# A minibinder for a Weeksellaceae thioredoxin

The target was a thiol-disulfide isomerase/thioredoxin from Weeksellaceae.

Target sequence: MKKIILGVAVLVFAISCKKENKTIDATPELVENTAPEIENSTESNNLPEFSTEKMADYLADKKNDTLYVTNFFATWCGPCMQEIPHFIAKKKELKDQPVKFTFVSIDEKKDWGTKVVDFAAKNDLAKNIVLLDGQNLDEAFFKNNFQTWDGSGIPFTIIKKGNKREEIFGFTSEETLNQRINILQK

Starting binder: NTLYDELTDEEDKEDYLFLKSEFYSAQYFRIIRAGYDPDEYLYEHRDEFSEMFEDLAREFIRKKHQ

This is the structural model for those sequences.
């Protein structure tokens, strides 16, 4: 009974409740079920799985001008579901710029073929979601890849361009997302 | 029994619900990383988690109004 995870020390639960106060109906209208070139959907039935090593390689500094927005989420995460529409809207706005959005699901494997695939389809994110088994995320993974994230919770966002980065722990408002992208696009 | 039932300010109610979703999302993540089934663990220890959350929520709301 004493195995309550010391999550009580969620002390730095930095509640940034200054999110937009509107009813954000961020469900994208999406009808991709009949598009030509559907052969790319063969991979979408099984979203790509990254090992922690491949995730670290993906997060490493790149020698190019691309801005990488990487969001760590789960389908069971309420704040994740409330912020992802901001990322989808920004992804659409920046579609013609060298900006890549990646959404990393840390859902359990039992949910990958159902909840995560359904989420990807409903939001037109099948080409932007990768699967990362949350059970494989240890202290070394967090220490080696992030300046501020120790794995105490999700959502978490890291935005990188070259050797510059912005890290956001917790709910990301549309305003914050815009500001952090603007900082790095300069 | 919960702080939510005591609150009268609608913004405070919204903050409570958002805080609750953040708290349980963090616990869910920690439980997964510890190698347990999160639904079973949260259910088995539900009274302890609820008490922890209510304590955090009361402190949060109290500090908000200081």
């Amino acid at each position: 009974m004493k195995k309550i995870i010391l999550g009580v020390a969620v002390l730095v639960f930095a509640i940034s409740c200054k999110k937009e106060n509107k009813t954000i109906d961020a469900t994208p209208e999406l009808v991709e079920n009949t598009a030509p070139e559907i052969e790319n959907s063969t991979e979408s039935n099984n979203l790509p799985e990254f090992s922690t090593e491949k995730m670290a390689d993906y997060l490493a500094d790149k020698k190019n001008d691309t801005l990488y927005v990487t969001n760590f989420f789960a389908t069971w995460c309420g704040p994740c579901m409330q912020e992802i529409p901001h990322f989808i809207a920004k992804k659409k706005e920046l579609k013609d710029q060298p900006v890549k959005f990646t959404f990393v699901s840390i859902d359990e494997k039992k949910d990958w073929g159902t909840k995560v695939v359904d989420f990807a389809a409903k939001n037109d994110l099948a080409k932007n979601i990768v699967l990362l088994d949350g059970q494989n995320l240890d202290e070394a993974f967090f220490k080696n890849n992030f300046q501020t994230w120790d794995g105490s919770g999700i959502p978490f966002t890291i935005i990188k361009k070259g050797n510059k980065r912005e890290e956001i722990f917790g709910f990301t408002s549309e305003e914050t997302l815009n500001q952090r992208i603007n900082i790095l696009q300069k | 029994n919960t702080l939510y039932d005591e609150l009268t300010d609608e913004e405070d109610k919204e903050d409570y619900l958002f805080l609750k979703s953040e708290f349980y999302s963090a616990q869910y993540f920690r439980i997964i990383r510890a190698g347990y089934d999160p639904d079973e663990y949260l259910y088995e220890h539900r009274d302890e988690f609820s008490e922890m959350f209510e304590d955090l929520a009361r402190e949060f709301i109290r500090k908000k109004h200081q």

Every structure and effect on binding here is a computed prediction, plausible at best and never measured.

## Helix 1 and the adjoining loop

We began with two replacements in the binder, arginine 33 to tyrosine and tyrosine 36 to leucine. The modelled interface deteriorated sharply, and the variant could not be placed reliably. Arg33, in helix 1, had hydrogen-bonded to the backbone of the target's Leu137 and Gly151 and rested against Phe142, while the loop residue Tyr36 had no lasting contact. Tyrosine probably could not reproduce arginine's bonds, though the two replacements were not separated.

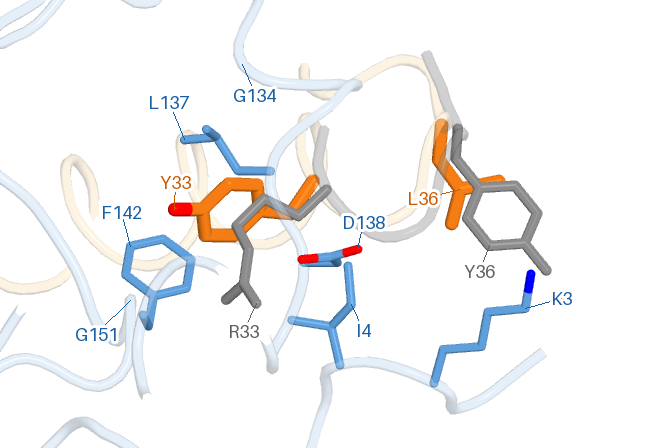
Arginine 33 to tyrosine and tyrosine 36 to leucine near the target's Leu137, Phe142 and Gly151, with old side chains gray, new ones orange and target residues blue. Here and below, any dashes link polar atoms that lie close in one sampled model; the discussion ignores those that don't recur across predictions.

Next came alanine 26 to methionine and arginine 30 to methionine, both in helix 1. The modelled interface was about as good as before. Met26 reached the target's Leu11, where alanine had only grazed the surface. Met30 kept arginine's contact with the target's Ile5 but exchanged Ser152 for Gly7. The new nonpolar contacts brought no net benefit, so the starting design remained the template, the best design so far.

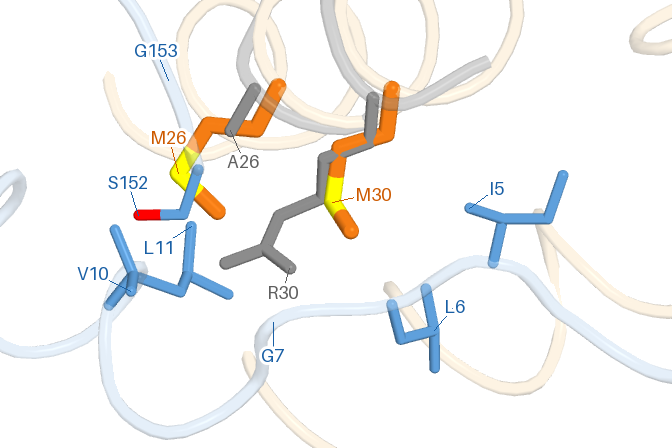
Alanine 26 to methionine and arginine 30 to methionine, with the target's Ile5, Gly7, Leu11 and Ser152.

With arginine 30 to glutamine and tyrosine 43 to glutamate, the variant was expected to be a stronger binder. Gln30 let go of the target's Ile5 but stayed against Ser152 and now hydrogen-bonded to its backbone, a natural job for a neutral amide. Position 43, in helix 2, had no regular contact either way, while the binder's Phe49 picked up the target's Leu6. The new bond was a plausible cause, and both replacements entered the template.

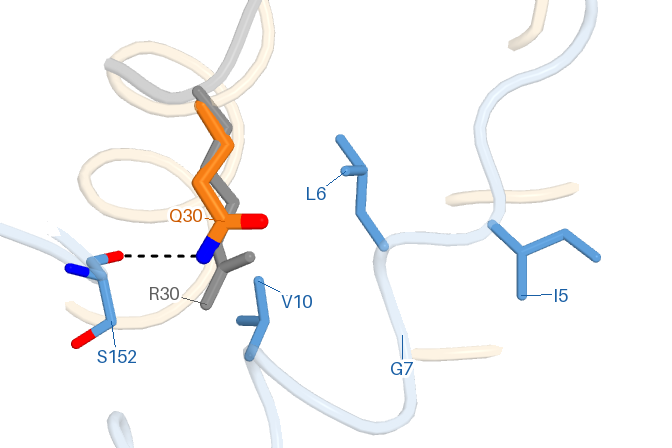
Arginine 30 to glutamine beside the target's Ile5 and Ser152.

Phenylalanine 29 to tryptophan, with tyrosine 41 to phenylalanine, gave a variant expected to be a much weaker binder, with no dependable placement. The binder's Phe29 had nestled among the target's Trp76, Ile106, Leu137, Phe142, Trp149, Gly151, Gly153 and Ile154. Tryptophan may have been too large for that hydrophobic pocket. Tyr41, in helix 2, had lain against the target's Ile4, and losing its hydroxyl may also have mattered.

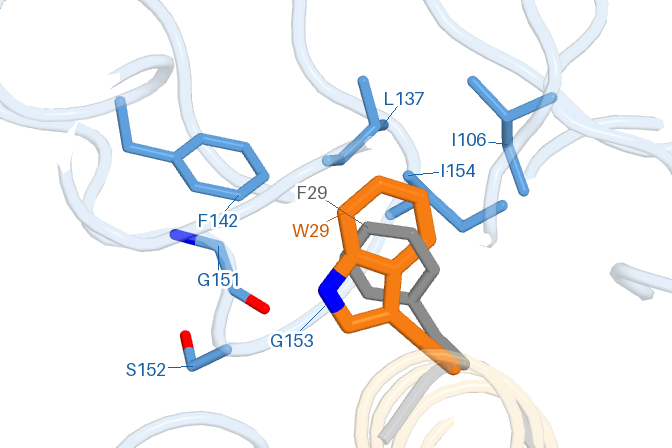
Phenylalanine 29 to tryptophan, laid onto the earlier pose among the target's Ile106, Leu137, Phe142 and Ile154.

We then saw glutamine 27 to asparagine and tyrosine 36 to tryptophan. The modelled interface deteriorated badly. Position 27 was only skimming the target's Leu6 before and after. Tyr36, which in this template leaned on the target's Ile4, gave way to a larger ring that merely brushed Met1, Lys2 and Gln135. The binder's Gln30 even gained a hydrogen bond to the target's Gly151 backbone, so the contacts did not explain so large a decline.

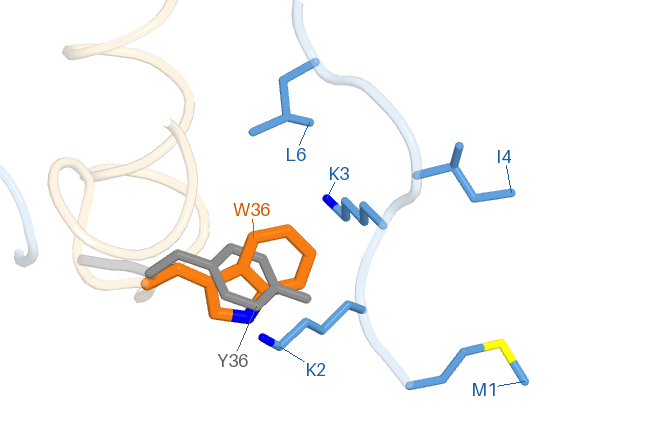
Tyrosine 36 to tryptophan near the target's Met1, Lys2 and Ile4.

## The Cys77 face and the surrounding positions

Serine 25 to asparagine came with phenylalanine 60 to tyrosine. A far weaker binder was expected, and its position on the target was uncertain. The binder's Ser25 had sat against the target's Cys77, whereas Phe60, in helix 2, had no consistent partner in this template. Crowding by the larger asparagine seemed the likelier cause.

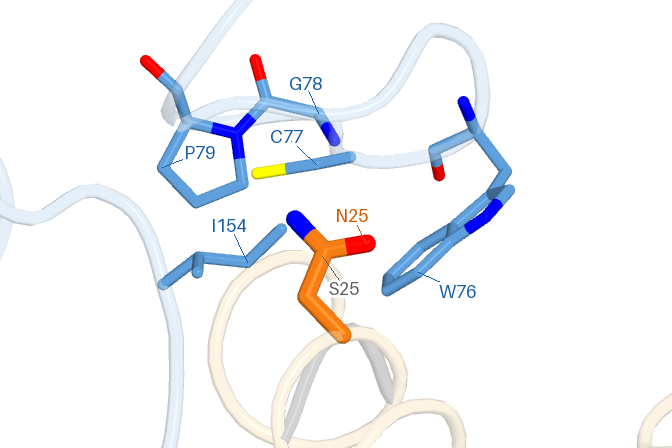
Serine 25 to asparagine, laid onto the earlier pose beside the target's Trp76, Cys77 and Pro79.

After aspartate 37 to leucine and phenylalanine 49 to leucine, the modelled interface deteriorated severely and no convincing complex emerged. Phe49 had met the target's Leu6, and the loop residue Asp37 had no stable contact. Aspartate just before a helix often caps it, so leucine may have unsettled helix 2, but the contacts alone offered little explanation.

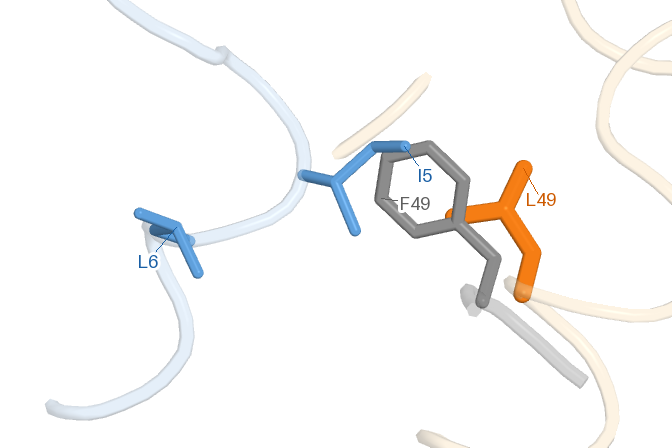
Phenylalanine 49 to leucine near the target's Ile5 and Leu6.

The same positions 25 and 37 met in serine 25 to leucine and aspartate 37 to proline. This variant was expected to bind far more weakly, again without a trustworthy pose. Leucine, like asparagine, may have been too bulky beside the target's Cys77, while proline would have constrained the binder's loop. Either could have been responsible.

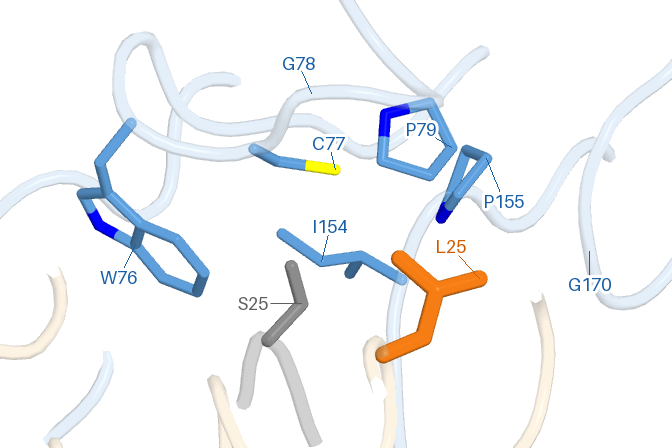
Serine 25 to leucine beside the target's Trp76, Cys77, Pro79 and Ile154.

Alanine 26 to lysine and glutamine 30 to lysine produced an expected weaker binder. Lys26 only grazed the target's Ser152, much as alanine had. Lys30 lost glutamine's hydrogen bond and made just glancing contact with the target's Ser152 and Ile15. The binder shifted, and its Phe49 left the target's Leu6. This was consistent with an amide suiting position 30 better than a long, charged side chain.

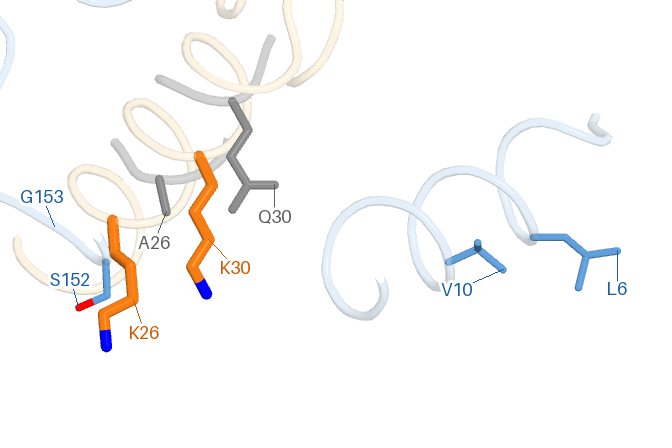
Alanine 26 to lysine and glutamine 30 to lysine near the target's Ser152 and Gly153.

With phenylalanine 18 to isoleucine and methionine 52 to tyrosine, the modelled interface deteriorated drastically, leaving the pose unresolved. Phe18, in helix 1, had covered the target's Pro79, Gln82 and Phe171. Aromatic rings stack well against proline and other rings, which branched isoleucine probably could not match. In helix 2, a rigid tyrosine may also have fitted poorly where flexible Met52 had touched the target's Leu6.

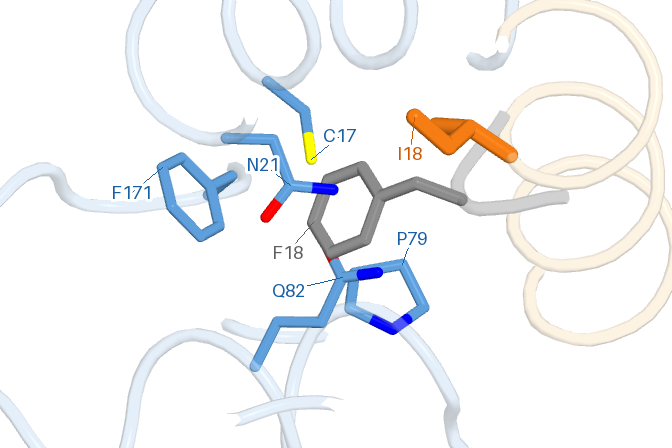
Phenylalanine 18 to isoleucine, with the target's Pro79, Gln82 and Phe171.

Glutamate 44 to aspartate and glutamate 48 to arginine left the modelled interface essentially level with the template's. Neither helix 2 position engaged the target steadily, before or after, which may be why a charge reversal was tolerated. The pose did move, parting the binder's Phe18 from the target's Pro79 and Phe49 from Leu6. The template was kept.

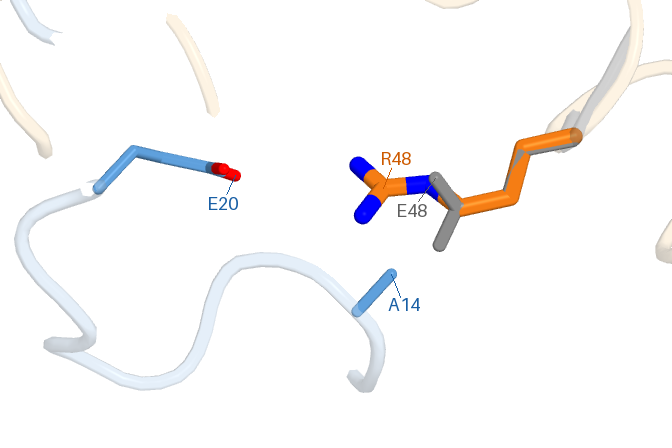
Glutamate 48 to arginine near the target's Ala14 and Glu20, with the old binder laid onto the new pose.

## Helix 1 around Trp76 and Glu108

Glutamate 11 to aspartate and tyrosine 28 to arginine yielded a variant expected to be a much stronger binder. Position 11 had no persistent contact in either form. Arg28 lay against the target's Trp76 as tyrosine had, and a positive charge beside an indole ring could have added a cation–π attraction.

Elsewhere, the binder's Arg33 settled against the target's Leu137, Phe29 left Trp76, Ile32 left Gln135, and Asp37 came near the like-charged Glu108. These shifts did not clearly account for the size of the gain. Both replacements were carried into the template.

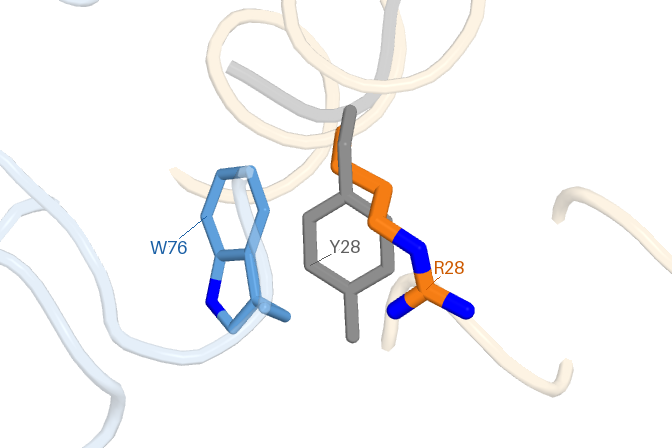
Tyrosine 28 to arginine against the target's Trp76.

On that template, arginine 33 to proline and tyrosine 36 to leucine made the modelled interface deteriorate steeply, with no credible pose. Proline could not supply arginine's hydrogen bonds to the target's Leu137 and Gly151, and it tends to break helices. Tyr36 had only brushed the target's Met1 and Ile4. Arg33 again looked important, although both of its replacements had come with Leu36.

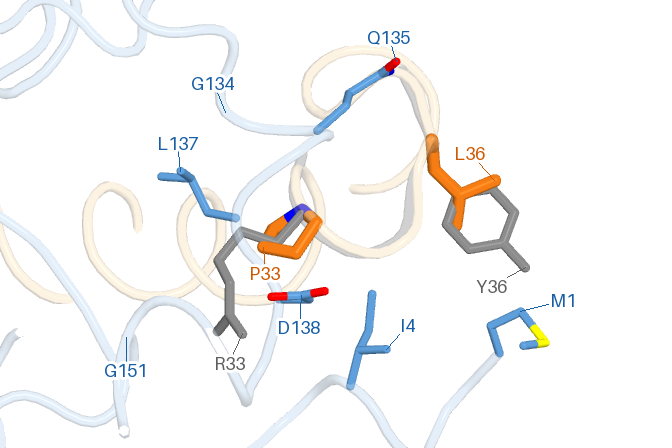
Arginine 33 to proline and tyrosine 36 to leucine, laid onto the earlier pose near the target's Ile4, Leu137 and Gly151.

The modelled interface improved with glutamate 14 to proline and isoleucine 31 to threonine. Glu14 had touched the target's Lys22 and Ile31 its Ile4, yet neither new residue held a contact. The binder's Ala34 and Phe60 also lost the target's Ile4 and Ile15, respectively. In exchange, the binder's Ser21 met the target's Pro79, and Arg28 formed a salt bridge with Glu108. Loosening contacts with the target's N-terminal stretch may have let helix 1 seat better. This variant became the template.

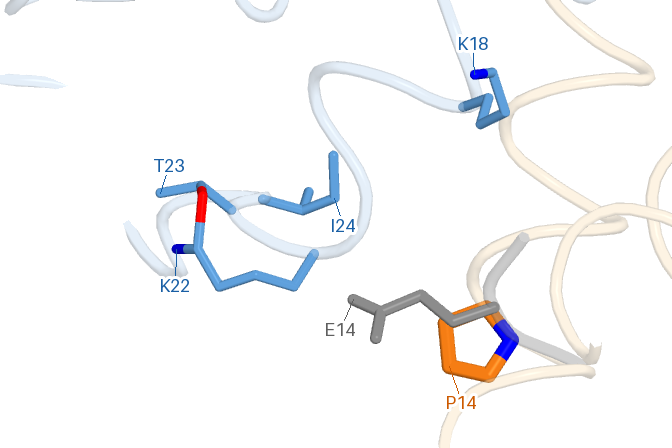
Glutamate 14 to proline near the target's Lys18 and Lys22.

Isoleucine 32 to valine, together with tyrosine 41 to phenylalanine, was expected to make a weaker binder. The shorter Val32, in helix 1, kept the target's Glu108 and Gly134 but lost Trp76. Phe41 moved from the target's Ile4 to Ile15 as the pose shifted. Isoleucine's extra carbon may have been needed to reach the indole. Since Phe41 allowed a pose here, Trp29 looked the likelier cause of the earlier collapse.

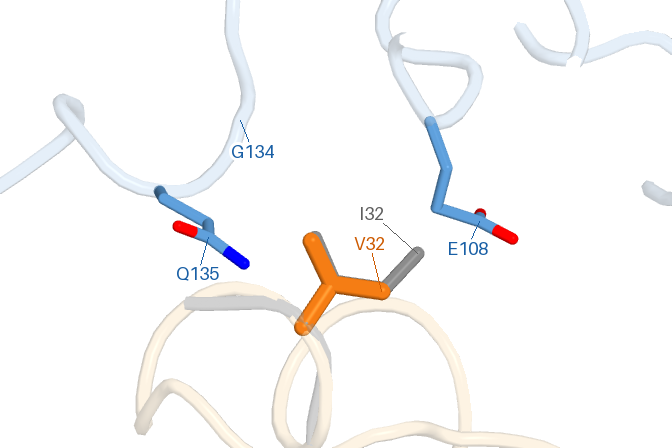
Isoleucine 32 to valine near the target's Glu108, Gly134 and Gln135, with the old binder laid onto the new pose.

When glutamine 30 to aspartate accompanied isoleucine 32 to valine, the modelled interface deteriorated greatly and the binder had no well-defined position. Val32 had just been compatible with a pose, so suspicion fell on Asp30. Shorter than glutamine and unable to donate a side-chain hydrogen bond, it probably could not hold the target's Ser152 backbone.

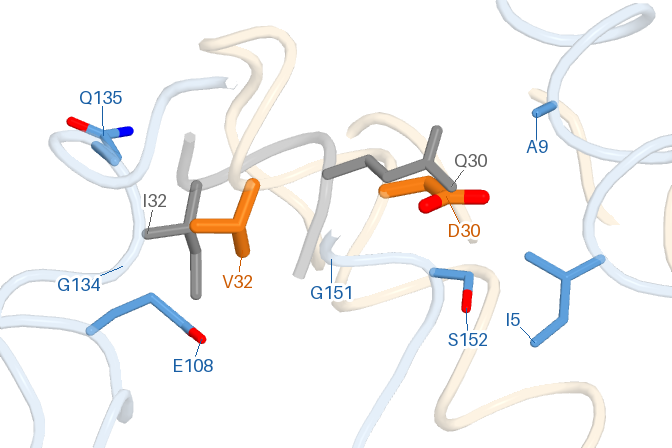
Glutamine 30 to aspartate and isoleucine 32 to valine near the target's Glu108, Gly134 and Ser152.

## What the target wants

The best design carried Asp11, Pro14, Arg28, Gln30, Thr31 and Glu43. It was expected to be a far stronger binder than the start, and its interface was predicted with confidence.

Final binder: NTLYDELTDEDDKPDYLFLKSEFYSAQRFQTIRAGYDPDEYLEEHRDEFSEMFEDLAREFIRKKHQ

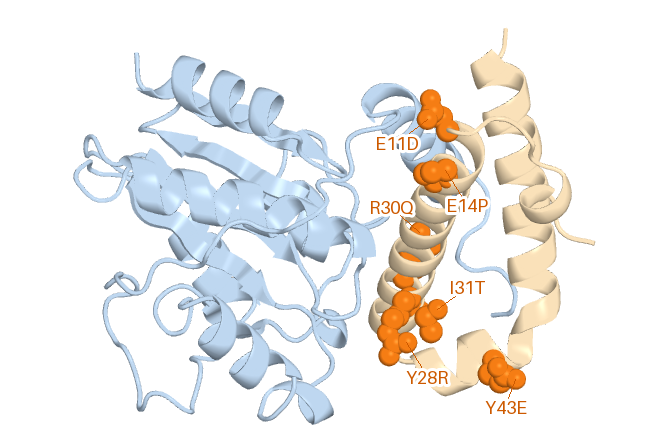
The final complex, with the target pale blue, the binder pale orange and the side chains that differ from the start as orange spheres.

The predictions favored an interface carried by helix 1, though replacements always came in pairs and single-residue preferences remained inferences. The binder's Phe29 filled the pocket around the target's Ile106, Leu137, Phe142 and Trp149, and Phe18 covered Pro79 and Phe171. A small residue at 25 suited the target's Cys77, and isoleucine at 32 reached its Trp76.

Around that core, the predictions favored arginine at 28 for the target's Trp76 and Glu108, glutamine at 30 for its Ser152 backbone, and arginine at 33 for its Leu137 and Gly151 backbone. Contacts with the target's N-terminal stretch were changeable, and binder positions 44 and 48 were tolerant.

They disfavored extra bulk at 25 or 29, loss of the ring at 18, lysine or aspartate at 30, and valine at 32. Every variant that disturbed the binder's Arg33, Tyr36 or Asp37 was also expected to be a much weaker binder.